An aspartate near the end of a helix stood out in this site, offering an antibody both a charged side chain and an accessible backbone. It belonged to a DUF3263 domain-containing protein from Curtobacterium, and the binder was an antibody Fv. All structures here were generated by a model, and all binding effects were predicted from them rather than measured.

Target sequence: MGTNFGTTQVPKLTSEARNLLEFESAQPRNDRRKEAAIRDTFGYSWVRYQQKLHALVTTQAAVAAYPMVCARVQRISGRNGLRQSVAS

Starting Fv: VH: QVQLQQSDAELVKPGASVKISCKASGYDFYKRAMHWAKQKPEQGLEWIGYIFLLVGSIKYNEKFKGKATLTADKSSSTAYMQLNSLTSEDSAVYFCKRGAFRHWGQGTTLTVSS VL: DIQMTQSPASLSVSVGETVTITCRASENIYDDLAWYQQKQGKSPQLLVYAASKLADGVPSRFSGSGSGTQYSLKINSLQSEDFGSYYCQHSYNELWTFGGGTRLEIK

Folding the sequences together gives this model.
């Protein structure tokens, strides 16, 4: 009985967070078409989108709702994702 | 080529409701949020909210909750904004826009007159 | 909500002059800022996004700059087609707000 199921929930994602995670799930390939789509959808630069996404994918709410997307983003970030986003 | 065609100007009496349409073409309608903005004569722009079918999300500026209702019909690629309980403060040009920044409808002028 | 304070509200200038329009955010918006031009009776047209990136087809006499809470749109060597209204808008979060606008008129 180490959990509090009846009174505590994982914090709910904001609509912005859901939009980001759904977009990332639907368009996982980091290329120029994705960069253009990010600008067109959210109004963010590539660097700003990556900052928002990486801040989001470590949160409890995001991992609980979108475990596969969060895991993939964290794995790619650990290799070279931030270096590539800065270079672009 | 992306096009957003809005419904014609409206002249209505206070207390009425109006439903403004925005028909989209030239892109996958569900893949971008449809936003709405208000511009009163001689004043700036106010963001009203969006409907984003890909995510199934709708978001309103708190100022417009209860005033505006956003809907969309994917099969006709048409977004709608209903404005209720109209007053003279609702007289404005209303724009739809696809996603961030670039693609705007031509605007729909609403005049609320007693 | 993030407040966007735009100045000046209006400006009378001659063709060939250089103009700077400013926009102040009530909190840091991390360069998530756009500038629009709007001609009378028309929809807004994007000039700048991400604070400093020119939209496709925008003449290089337009430039955006700034960071944090302070942002500017500069127009070098004004042309006759540049007169109209200008608005900033933040996209830092989904609760977008616009500046109050700047009307740029021929002196």

HC and LC mark the binder's heavy and light chains, each numbered sequentially, and unprefixed residues belong to the target. At the start, that aspartate, Asp40, formed salt bridges with HC Arg32 and HC Arg98. CDR-H2 lay against Asn19, while the light chain met Arg39 and Arg48.

Carrying LC D32E, the first design was about unchanged in predicted binding relative to the start. LC Asp32, in CDR-L1, had formed a salt bridge with Arg48. The longer glutamate instead packed against Tyr44 and Arg48 and hydrogen-bonded to Ser45, while LC Lys53 came near the like-charged Arg39. Gains and losses apparently cancelled, and the starting Fv remained the working design.

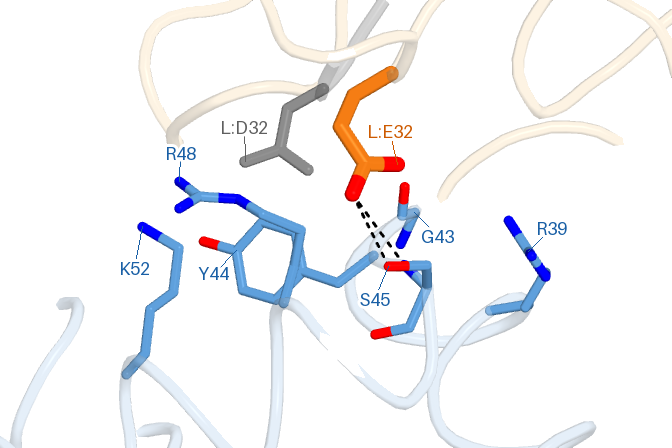
LC D32E is shown near Tyr44, Ser45 and Arg48, with the old side chain gray, the new one orange and target residues blue. Throughout, dashed lines are the polar contacts of just the one model drawn; the text goes by what most predictions agree on, which may be fewer bonds.

In the next design, HC F101L raised predicted binding. The CDR-H3 phenylalanine had rested on Gly43, whereas leucine lay against Arg39 and Asp40, and LC Asp32 gained contact with Tyr44. A smaller, more flexible hydrophobic side chain may have fitted this helix end more easily. This became the working design.

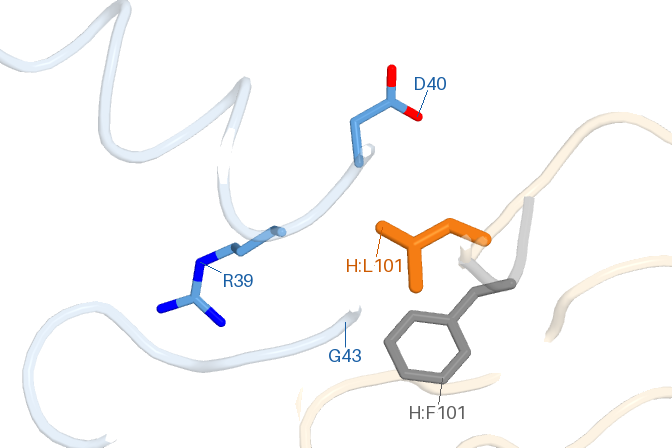
HC F101L is shown with Arg39, Asp40 and Gly43.

With HC F52L introduced, predicted affinity fell sharply. In CDR-H2, the ring had spanned Asn19 and Thr41, but leucine reached only Asn19, and the salt bridge from HC Arg32 to Asp40 disappeared. In this background the ring seemed to supply packing that the binder needed around Thr41, and it was retained.

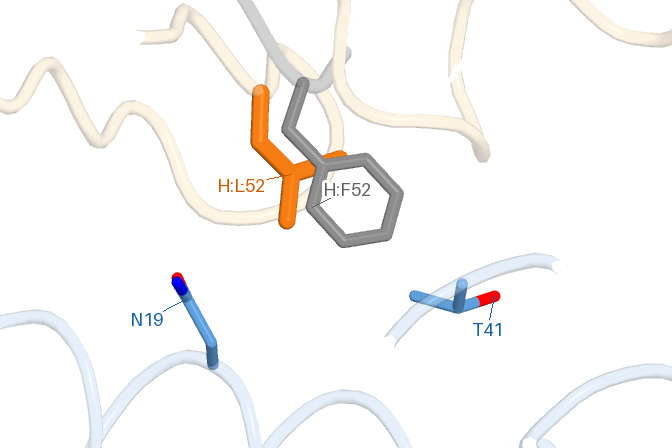
HC F52L is shown with Asn19 and Thr41.

Carrying HC L54F + HC G99L + LC A50E, the binder was greatly impaired in modelled binding. The original residues had only grazed the target. Now HC Phe54 in CDR-H2 met Ala26 and Gln27, HC Leu99 in CDR-H3 met Asp40 and Phe42, and LC Glu50 in CDR-L2 met Ser45. However, the pose shifted, separating HC Arg32 from Thr41 and HC Phe52 from Asn19. The added bulk may have displaced the binder, and the set was dropped.

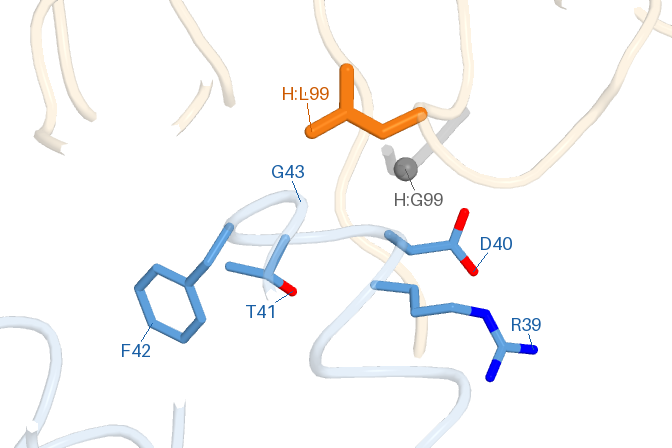
HC G99L is shown near Asp40, Thr41 and Phe42, with the old binder laid onto the new pose.

The combination HC A100G + LC Y92M + LC N93V lowered predicted binding severely. HC Ala100 had made a backbone hydrogen bond with Asp40 and touched Phe42. In CDR-L3, LC Tyr92 had engaged Arg48 and Lys52, while LC Asn93 only brushed Glu16 and Tyr44. The variant could not be placed reliably, so contacts offered no explanation, and it was discarded.

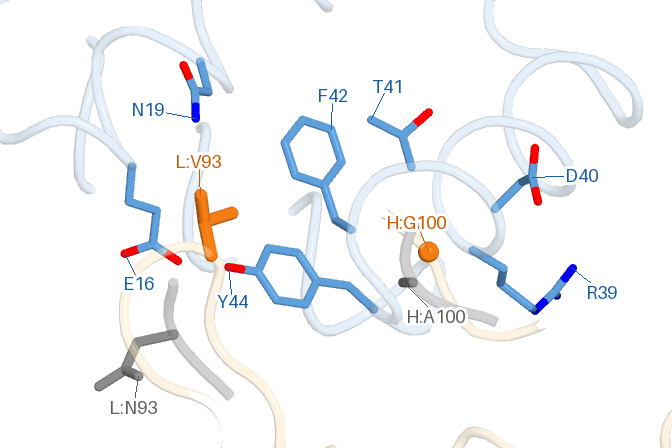
HC A100G and LC N93V are shown with Glu16, Asp40, Phe42 and Tyr44.

With LC D32Y + LC Y49G + LC Y92G introduced, computed affinity fell steeply. The changes removed the acid paired with Arg48, the framework ring against Arg39 and the CDR-L3 ring against Arg48. No trustworthy pose emerged. Stripping these arginines of their partners was a plausible cause, and the working design stood.

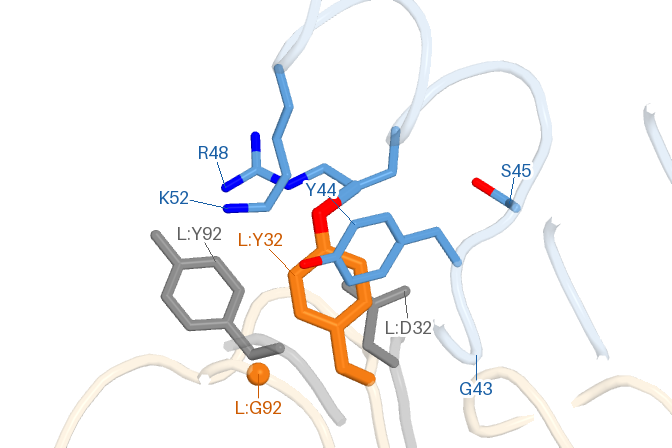
LC D32Y and LC Y92G are shown with Tyr44, Arg48 and Lys52.

Carrying HC Y50W + HC R98V + HC G99S, the binder was expected to bind far less well. HC Tyr50 in CDR-H2 had hydrogen-bonded to Asn19, HC Arg98 in CDR-H3 had paired with Asp40, and HC Gly99 had barely reached Asp40 and Thr41. Valine cannot form that salt bridge, but with the pose uncertain, no single change could be blamed. None was kept.

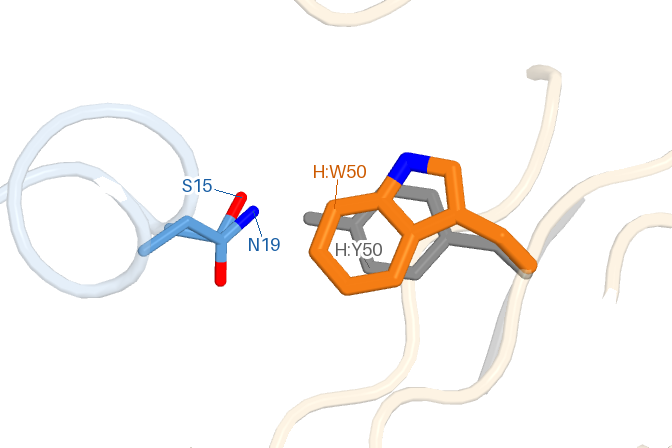
HC Y50W is shown with Ser15 and Asn19, the variant laid onto the earlier design's pose.

Next, HC K31R + HC A33I raised predicted binding. Neither CDR-H1 position had held a steady contact. HC Arg31 only skimmed Ala26, but HC Ile33 packed against Thr41 and Phe42, while HC Arg32 and HC Phe52 let go of Thr41. A branched hydrophobic side chain suits the threonine methyl and phenyl ring there, although its effect was not isolated. Both changes entered the working design.

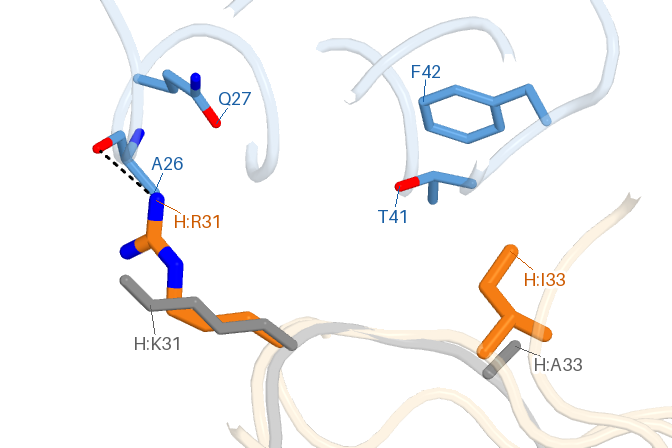
HC A33I and HC K31R are shown with Ala26, Thr41 and Phe42.

With HC R31M + HC F52L + LC Y92S introduced, predicted affinity held roughly steady. HC Met31 skimmed Ala26 as arginine had, and HC Leu52 kept the contact with Asn19. LC Ser92 gave up the tyrosine's hold on Arg48 and bonded through its backbone to Lys52, while LC Asp32 lost its salt bridge. HC F52L had been costly alone, so perhaps HC Ile33 now covered Thr41 in place of the ring. The changes were not adopted.

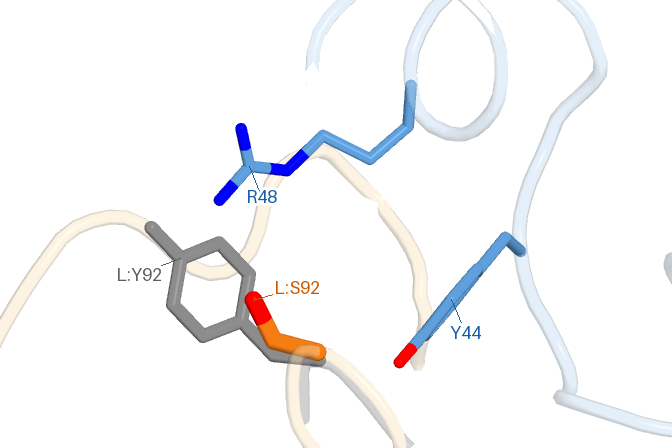
LC Y92S is shown with Tyr44 and Arg48.

Carrying HC V55A + HC A100G + LC D32E, the binder was improved in predicted binding. HC Ala55 in CDR-H2 released Arg18 but stayed against Asn19 and Glu22. HC Gly100 lost Phe42 yet preserved the backbone bond to Asp40. LC Glu32 moved its salt bridge from Arg48 to Arg39, packed against Tyr44 and Arg48, and hydrogen-bonded to Ser45. Elsewhere, HC Arg32 traded its salt bridge for packing along Ala37, Asp40 and Thr41, and HC Leu101 left Arg39 and Asp40. Since LC D32E alone had been neutral, any benefit from its reach probably depended on the surrounding changes. All three were carried forward.

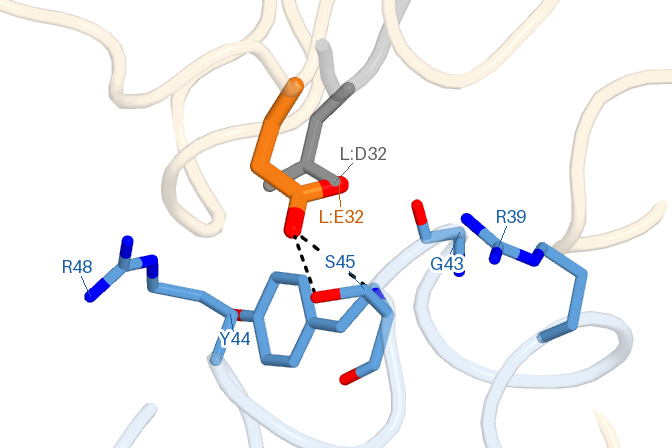
LC D32E is shown with Arg39, Tyr44, Ser45 and Arg48.

The set HC Y50I + HC S57N + LC Y92F lowered modelled binding sharply. HC Tyr50 and HC Ser57 had both hydrogen-bonded to Asn19, and neither replacement held a steady contact. LC Phe92 moved from Arg48 and Lys52 to Ser45 and Val47, while LC Glu32 lost Tyr44 and Ser45. The disrupted polar bonds in both regions likely contributed, and the design was set aside.

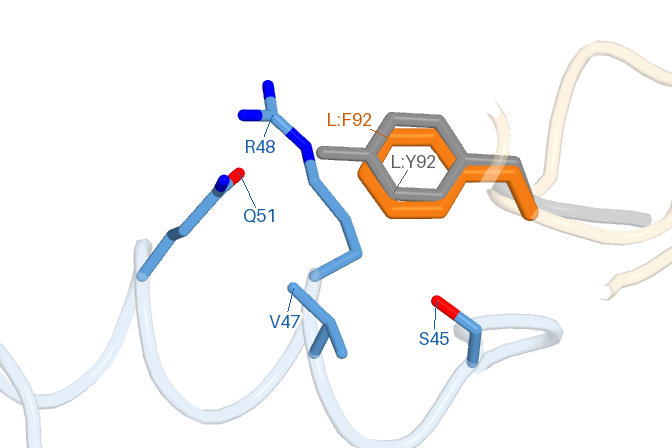
LC Y92F is shown with Ser45, Val47 and Arg48, the old binder laid onto the new pose.

With HC F52P + HC S57W + LC E94D introduced, expected affinity fell heavily. HC Phe52 had been covering Asn19, Thr41 and Phe42, HC Ser57 had bonded to Asn19, and LC Glu94 in CDR-L3 had bonded to Ser15 and the Glu16 backbone. Proline and tryptophan could have distorted or crowded CDR-H2, but no dependable pose was available to check this. The working design was kept.

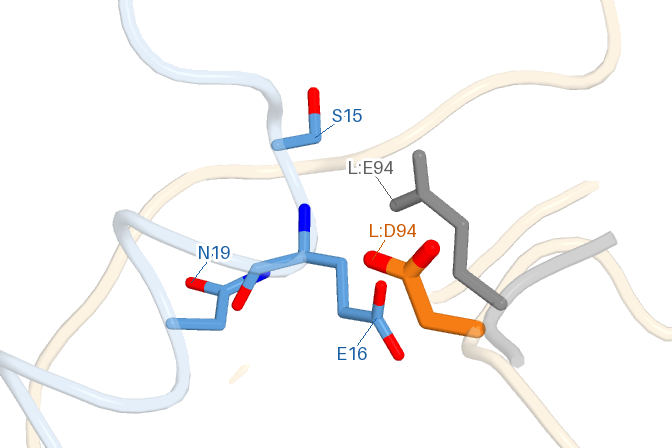
LC E94D is shown with Ser15, Glu16 and Asn19.

Carrying HC Y50E + HC L54F + LC Y49R, the binder was strongly impaired in computed binding. HC Glu50 still bonded to Asn19, and HC Phe54 lay on Glu22 and Ala26 as leucine had. LC Arg49 touched Arg39 as tyrosine had, but brought a positive charge beside it, and the salt bridge from LC Glu32 vanished. Repulsion was a reasonable suspect, though losing the HC Tyr50 ring may also have mattered. The set was rejected.

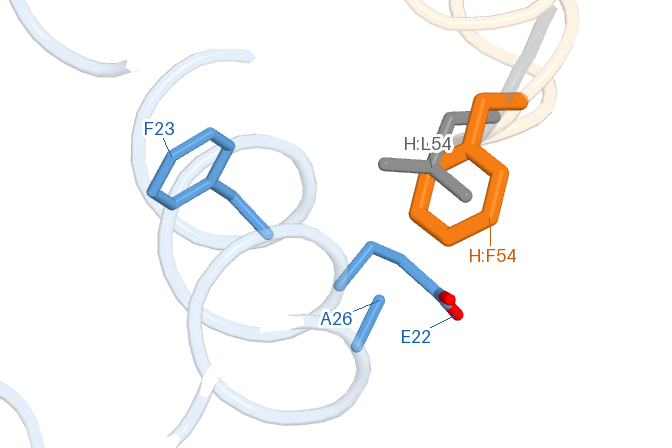
HC L54F is shown with Glu22, Phe23 and Ala26.

Then HC L54F + HC G99P + LC Y92V kept predicted binding about steady. HC Phe54 again matched leucine's contacts, suggesting that it had not driven the earlier losses. HC Pro99 gained packing on Thr41 and Phe42, but HC Gly100 lost its backbone bond to Asp40. LC Val92 no longer held the target, while LC Glu32 switched from Arg39 to salt bridges with Arg48 and Lys52. These exchanges seemed to balance, and the working design stayed.

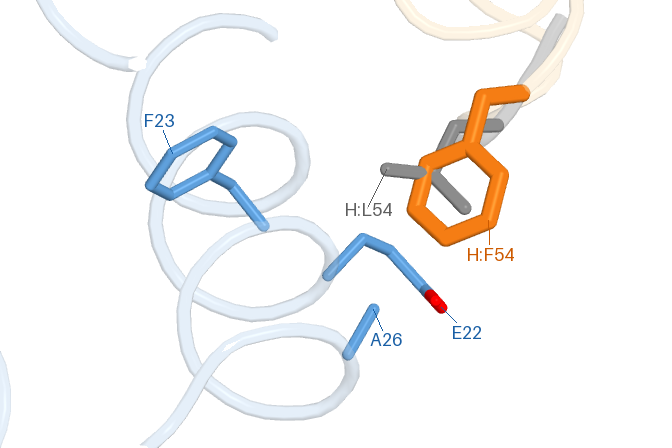
HC L54F is shown beside Glu22, Phe23 and Ala26.

With HC R32S + HC G99S introduced, predicted affinity fell by a large margin. In CDR-H1, HC Arg32 had lain along Ala37, Asp40 and Thr41 and hydrogen-bonded to Thr41, whereas serine made no steady contact. HC Ser99 gained bonds to the backbones of Asp40 and Thr41, but these apparently could not replace the long arginine. The pair was not kept.

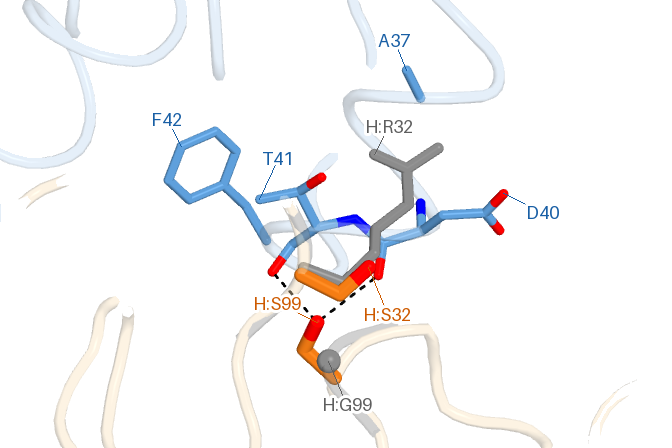
HC G99S and HC R32S are shown with Ala37, Asp40, Thr41 and Phe42.

The best design overall was the tenth, which differed from the start by HC K31R + HC A33I + HC V55A + HC A100G + HC F101L + LC D32E. It was predicted to bind far better than the start, with a confidently modelled interface.

Final Fv: VH: QVQLQQSDAELVKPGASVKISCKASGYDFYRRIMHWAKQKPEQGLEWIGYIFLLAGSIKYNEKFKGKATLTADKSSSTAYMQLNSLTSEDSAVYFCKRGGLRHWGQGTTLTVSS VL: DIQMTQSPASLSVSVGETVTITCRASENIYDELAWYQQKQGKSPQLLVYAASKLADGVPSRFSGSGSGTQYSLKINSLQSEDFGSYYCQHSYNELWTFGGGTRLEIK

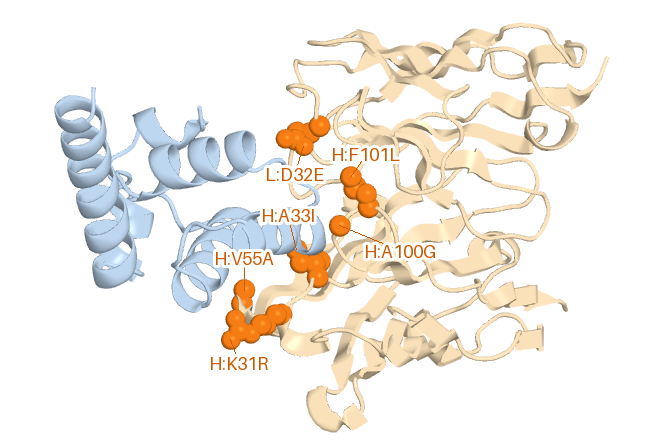
The final complex is shown with the target pale blue, the binder pale orange and side chains differing from the start as orange spheres.

Overall, the predictions favored a close hold on the helix end from Asp40 to Phe42. That meant arginines at HC 32 and HC 98, hydrophobic packing from HC Ile33 and HC Phe52, a small residue at HC 100, and leucine over phenylalanine at HC 101. Asn19 was best served by the hydroxyl-bearing HC Tyr50 and HC Ser57, with LC Glu94 bonding to nearby Ser15 and Glu16. The basic patch of Arg39, Arg48 and Lys52 suited an acid at LC 32 and tyrosine at LC 49, while LC 92 tolerated smaller residues in some combinations.

The predictions disfavored shortening HC Arg32, removing the partners of Asn19, adding positive charge beside Arg39, and shrinking HC Phe52 without other packing on Thr41. Most of these preferences were inferred from combined changes, so they were less certain for any one position.